# Mutating a minibinder against the PqqA binding protein

The target was the PqqA binding protein from Gammaproteobacteria.

Target sequence: MIENHHIINIAPLHRFQWEEAQQCFVILYPEGMVQLNPTAGEILRRCDGQRCVTDIVRDLQNTFPEGGNAIAADVSDFLEAAQEHGWISIK

Starting binder sequence: NNMSLKSVFKIKGESDVTPEQKEELKEFARGFADGVEELINEAEEESEEDKENKKTIRIGIKKLRKMADDPNVPVMKIIASMRFIQSYLQ

The predicted pose of the binder on its target:
Amino acid sequence: MIENHHIINIAPLHRFQWEEAQQCFVILYPEGMVQLNPTAGEILRRCDGQRCVTDIVRDLQNTFPEGGNAIAADVSDFLEAAQEHGWISIK
Amino acid sequence: NNMSLKSVFKIKGESDVTPEQKEELKEFARGFADGVEELINEAEEESEEDKENKKTIRIGIKKLRKMADDPNVPVMKIIASMRFIQSYLQ
């Protein structure tokens, strides 16, 4: 279970990057790639092994003020799913 | 085989390749794995990061070779695997 103080990183054996051919952010791993929607990409680009969940939410609220209070729940839901897929790790 | 990394990385999906081109891609992937393995075998390990990167690249190569030999592998998995390996080579 991911909590607000947890520091989030991209998991070992996974790379987050922009893919020009796909025109989207992706997660690369040894056996494939996952294409990310823009919201997932914006969350994952902030998973740098230095920001905790609170920091990620704050940064997103500052960058996308129109998202307001909904951002915190959206980030929490996404990070739980990403952890289940093995894309992220807690530092 | 007239493929290059540049042309391979422009492929967007299965519909972009014929069955013949898919076989060419598999052969290209095997050559890519061989070349990368030779490169990292000869490179000096200057840091713990270099050592960890080589370990990760070897994992990628093993997976890529297995996929190249799989008749049912999707094209995009082969391409993604090569992309993964390349991301550690700069």

All structures and binding changes described here were computed predictions, not laboratory measurements.

(1) The first variant put threonine in place of Ser4 and lysine in place of Arg83 in the binder, and was predicted to bind far better than the start. Loop position 4 had no lasting target contact with either side chain. On helix 4, lysine kept arginine's salt bridge to target Glu19 and its packing against target Leu28. Location makes position 83 the likelier contributor, but the contacts did not explain the gain, and neither mutation was tested alone. This variant became the running best.

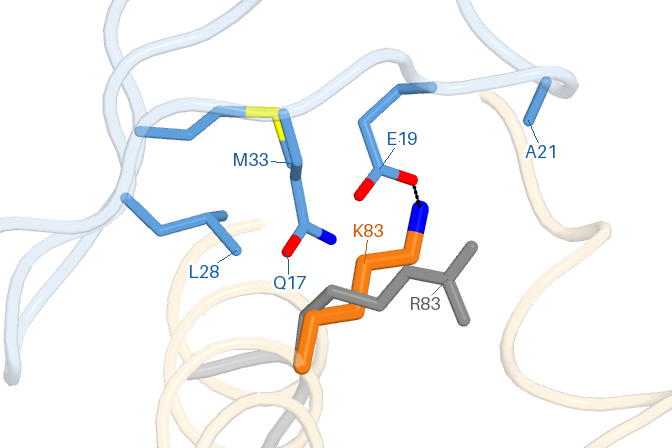
Lysine (orange) in place of binder Arg83 (gray), with target residues including Glu19 and Leu28 in blue. These views use one predicted model apiece and draw its polar contacts as dashes; a bond that most other predictions lack is treated as absent in the text.

(2) With histidine in place of Lys83, computed binding went down sharply from the running best. Histidine still lay against target Glu19 and Leu28, but a hydrogen bond to Glu19 replaced the salt bridge. Shorter than lysine and usually neutral, it was probably a poorer partner for that negative charge.

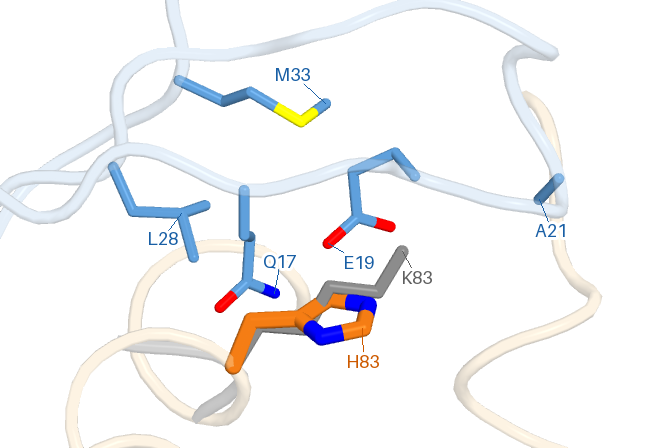
Histidine in place of binder Lys83, near target Glu19 and Leu28.

(3) Tyrosine in place of Phe84, on helix 4, was strongly disfavored by the calculation. Phenylalanine had nestled among target Leu13, Leu28, Tyr29 and Pro30. Tyrosine kept those neighbors, reached target Arg15 and hydrogen-bonded to the backbone of Leu13, so the contacts alone did not explain the loss. Burying a hydroxyl in this largely nonpolar patch may have cost more than the new bond repaid.

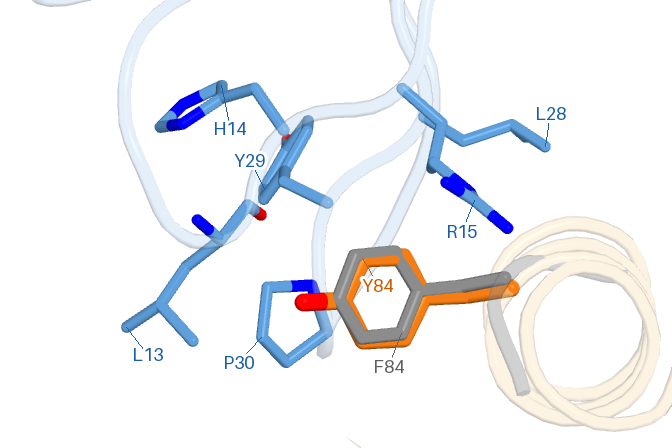
Tyrosine in place of binder Phe84, among target Leu13, Arg15, Leu28, Tyr29 and Pro30.

(4) A variant with methionine in place of Lys63 and tyrosine in place of Phe84 was predicted to bind far worse. On helix 3, Lys63 had rested against target Pro30 and formed a salt bridge with target Glu31. Methionine retained only Pro30, which binder Ile59 now also touched. Tyrosine behaved as in variant 3 and could have accounted for the drop by itself.

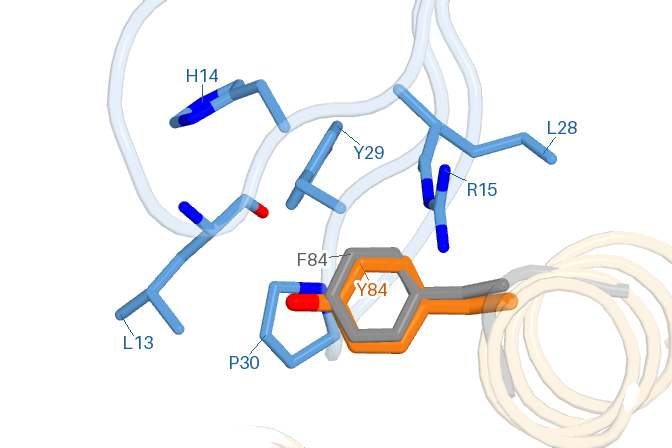
Tyrosine in place of binder Phe84, with target Leu13, Leu28 and Pro30 nearby.

(5) Leucine in place of Lys63, together with alanine in place of Lys77, sent computed binding steeply down. Leucine stayed against target Pro30 and Glu31 but could not form the salt bridge. On helix 4, Lys77 had only grazed Glu31, and alanine remained marginal there and at target Gly32. Binder Phe84 gained contact with target Arg15. Removing both positive charges near Glu31 may have been costly, though their effects were not separated.

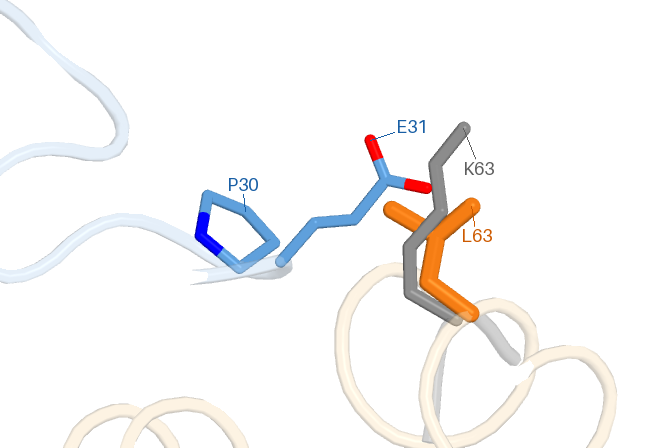
Leucine in place of binder Lys63, beside target Pro30 and Glu31.

(6) Aspartate in place of Ile11 and tyrosine in place of Phe84 were heavily disfavored as a pair. Ile11, in a loop, had just brushed target Ala21 and Gln22. The variant could not be placed reliably on the target, so its contacts were unknown. Because tyrosine was damaging alone, this said little about aspartate.

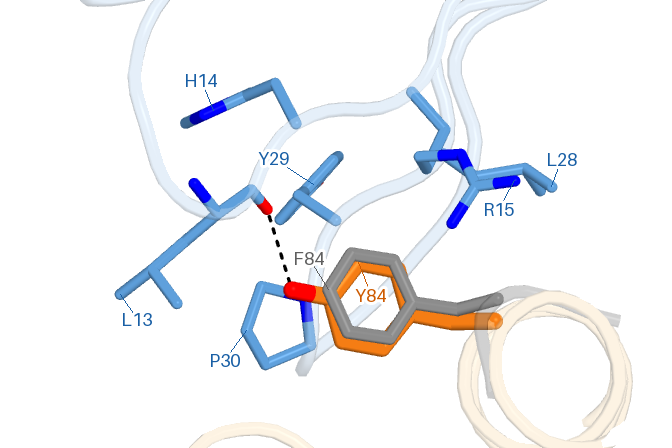
Tyrosine in place of binder Phe84, shown with target Leu13, Tyr29 and Pro30.

(7) Glutamate in place of Ser87, on helix 4, left computed binding about the same. Serine had hydrogen-bonded to target Arg15, including through backbone. Glutamate instead made a salt bridge with Arg15 and a hydrogen bond with target Gln17. The two polar arrangements seemed a roughly even trade, and the running best kept serine.

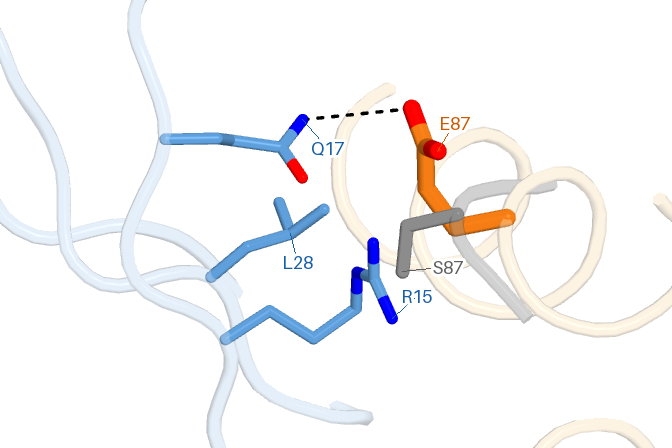
Glutamate in place of binder Ser87, near target Arg15 and Gln17.

(8) With methionine in place of both Lys12 and Tyr88, the binder was predicted to bind worse. At loop position 12, methionine kept contact with target Ala21 and added Gln22. On helix 4, Met88 lay against target Arg15 as tyrosine had, and binder Phe84 also reached Arg15. A flat aromatic ring may suit arginine better than a flexible chain does, but losing the lysine's charge could also have mattered.

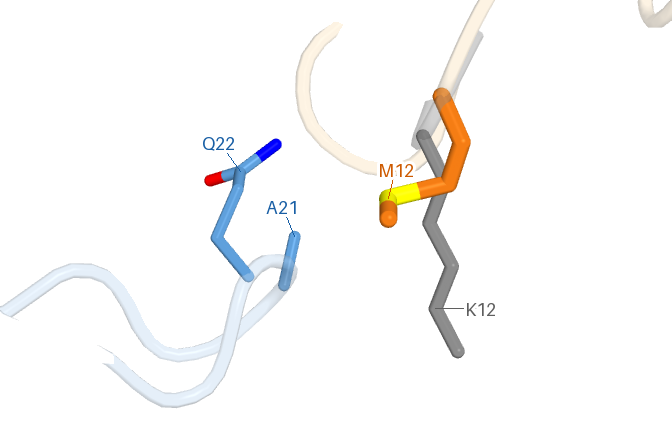
Methionine in place of binder Lys12, beside target Ala21 and Gln22.

(9) Tyrosine in place of Ser87 and phenylalanine in place of Tyr88 lowered computed binding. Tyr87 still touched and hydrogen-bonded to target Arg15, but the backbone hydrogen bond was gone, and Phe88 made no persistent target contact. A looser hold on Arg15 plausibly outweighed the new packing of binder Ile59 against target Pro30.

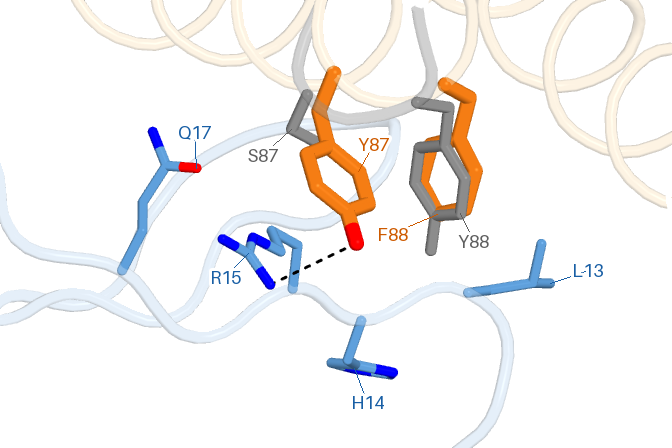
Tyrosine in place of binder Ser87 and phenylalanine in place of Tyr88, around target Arg15.

(10) Glutamine in place of Lys63, combined with lysine in place of Ala80, was predicted to bind far worse. No trustworthy arrangement of the complex emerged. Ala80, on helix 4, had sat against target Gly32 and Met33, where a long, charged side chain may not have fitted. Glutamine also lacked the charge to pair with target Glu31, so the cause remained uncertain.

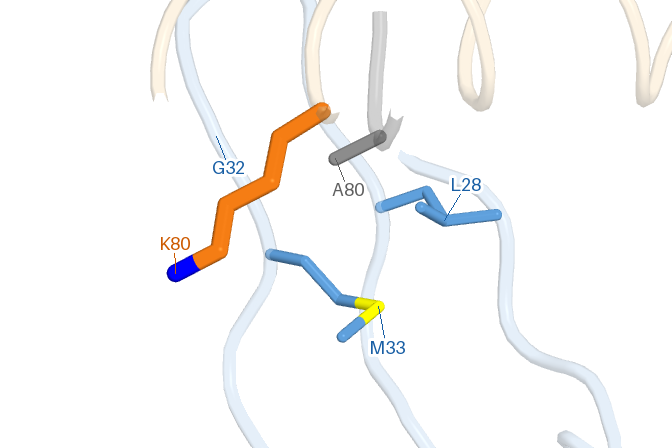
Lysine in place of binder Ala80, near target Leu28, Gly32 and Met33.

(11) Proline in place of Phe84 brought a large fall in computed binding, and the binder's position on the target became uncertain. Proline removed the ring that had covered the patch around target Leu13 and Leu28. Unable to donate a backbone hydrogen bond, it probably disturbed helix 4 as well.

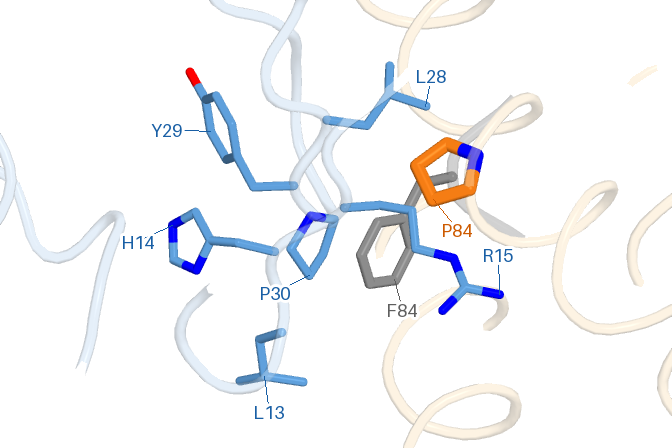
Proline in place of binder Phe84, overlaid on the earlier design's pose beside target Leu13, Leu28 and Pro30.

(12) Arginine in place of Lys83 and aspartate in place of Tyr88 were strongly disfavored together. Arginine preserved the contacts with target Glu19 and Leu28. Aspartate traded tyrosine's packing for a salt bridge to target Arg15, and binder Phe84 reached that residue too, but binder Ser87 lost its hydrogen bonds and packing there. The new salt bridge thus appeared to come at a neighbor's expense, although undoing part of variant 1 may also have contributed.

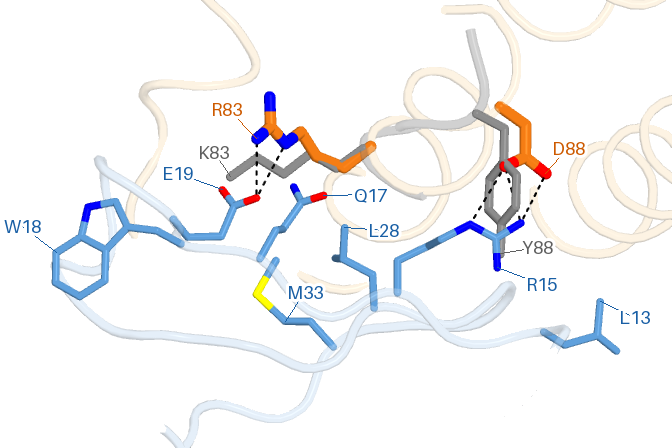
Arginine in place of binder Lys83 and aspartate in place of Tyr88, with target Arg15, Glu19 and Leu28.

(13) With arginine in place of Lys10 and glutamate in place of Lys12, computed binding went down. Position 10, on helix 1, still skimmed target Ala21, and position 12 still rested on it, so the contacts offered no explanation. A negative charge may have been unwelcome near this acidic stretch of the target.

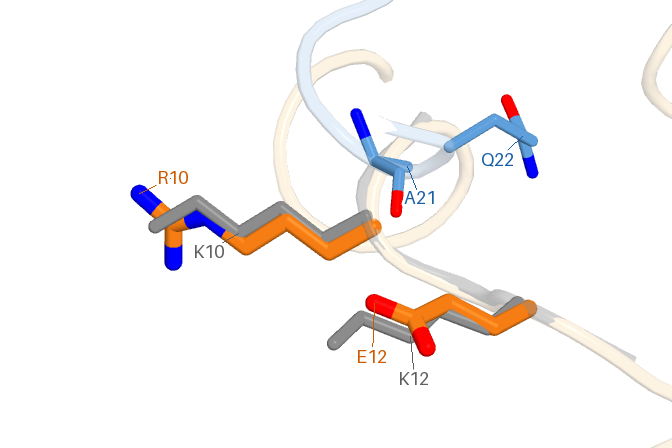
Glutamate in place of binder Lys12 and arginine in place of Lys10, near target Ala21 and Gln22.

(14) Serine in place of Thr56, on helix 3, was predicted to bind better. Threonine had pressed against target Leu13, whereas serine, lacking its methyl group, hardly reached it. Meanwhile, binder Phe84 gained contact with target Arg15. The smaller side chain may have let the helices settle more comfortably, though that Phe84 contact had also appeared in disfavored variants. Ser56 joined the running best.

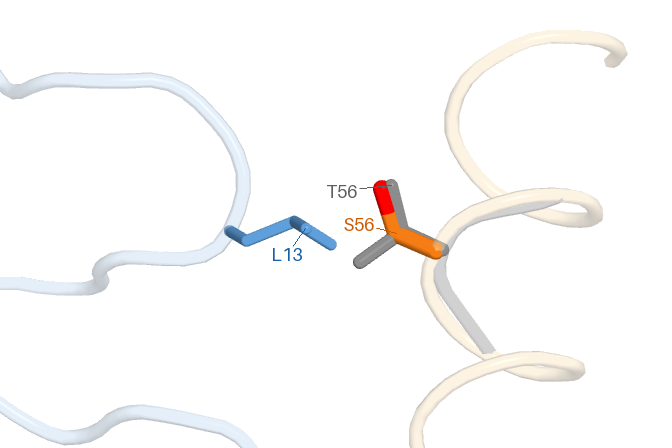
Serine in place of binder Thr56, beside target Leu13.

(15) Alanine in place of Lys10, with arginine in place of Lys77, was favored by the calculation. Position 10 remained at the fringe of target Ala21. Where Lys77 had scarcely met target Glu31, arginine lay against it and hydrogen-bonded to its backbone. Arginine's reach and broad hydrogen-bonding head offer a plausible explanation, although neither mutation was isolated. Both were carried forward.

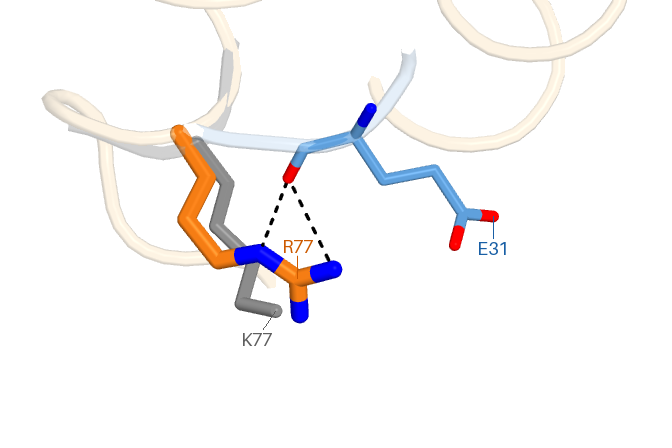
Arginine in place of binder Lys77, beside target Glu31.

(16) Alanine in place of Lys63 and serine in place of Ala80 made no appreciable difference to computed binding. Ala63 kept contact with target Pro30 but lost Glu31, while the small serine still fitted against target Gly32 and Met33. The Lys63 salt bridge therefore seemed dispensable here, perhaps because binder Arg77 now engaged Glu31. Neither mutation was kept.

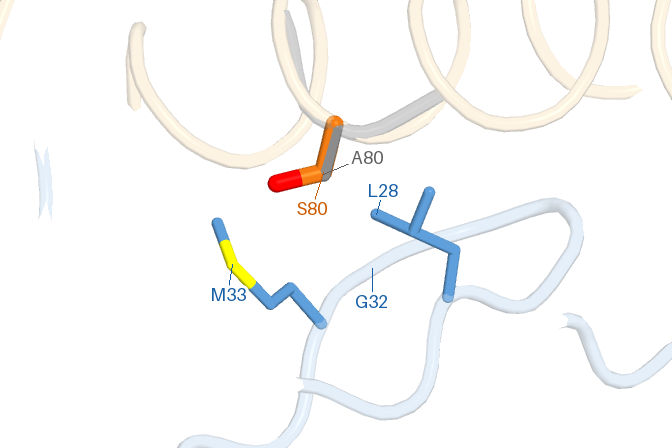
Serine in place of binder Ala80, near target Gly32 and Met33.

(17) Asparagine in place of Lys83 was predicted to bind worse. It still touched target Leu28 and hydrogen-bonded to target Gln17 and Glu19, while binder Lys12 gained a backbone hydrogen bond to target Gln22. As with histidine, hydrogen bonds apparently did not make up for the lost salt bridge, and lysine stayed.

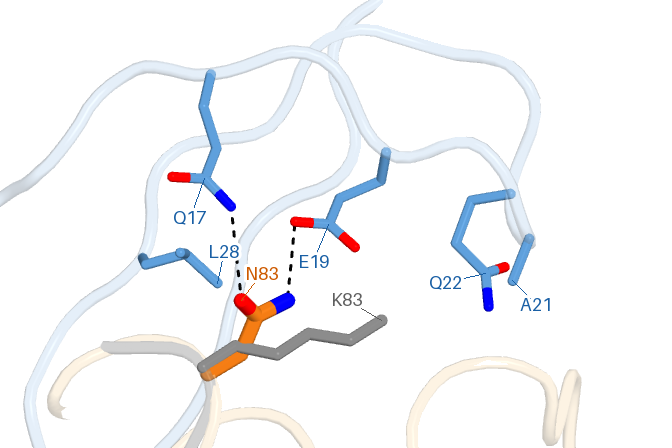
Asparagine in place of binder Lys83, with target Gln17, Glu19, Gln22 and Leu28.

The best design overall was variant 15, which carried Thr4, Ala10, Ser56, Arg77 and Lys83. It was predicted to bind far better than the start, with a confidently modelled interface.

Final binder sequence: NNMTLKSVFAIKGESDVTPEQKEELKEFARGFADGVEELINEAEEESEEDKENKKSIRIGIKKLRKMADDPNVPVMRIIASMKFIQSYLQ

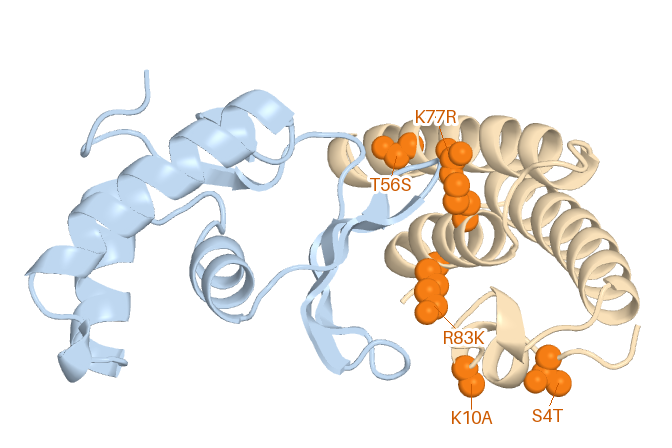
The final complex, with the target in pale blue, the binder in pale orange and side chains that differ from the start as orange spheres.

The predictions favored an interface carried mainly by binder helix 4. They preferred phenylalanine at 84 on the target patch of Leu13, Leu28, Tyr29 and Pro30, and lysine at 83 paired with target Glu19. Target Arg15 was well served by serine or glutamate at 87, alongside tyrosine at 88. On helix 3, serine was preferred to threonine at 56, while Ile59 lay against target Leu13, and Lys63 and Met67 against target Glu31. Paired mutations suggested, less firmly, arginine at 77 to reach the backbone of Glu31 and a small residue at 80 facing target Gly32 and Met33.

The calculations argued against tyrosine or proline at 84, and against histidine or asparagine at 83. Combinations that replaced Tyr88 or Lys12, put lysine at 80, or removed both positive charges near target Glu31 were also disfavored. An added hydrogen bond or salt bridge was not, by itself, a dependable sign of better predicted binding.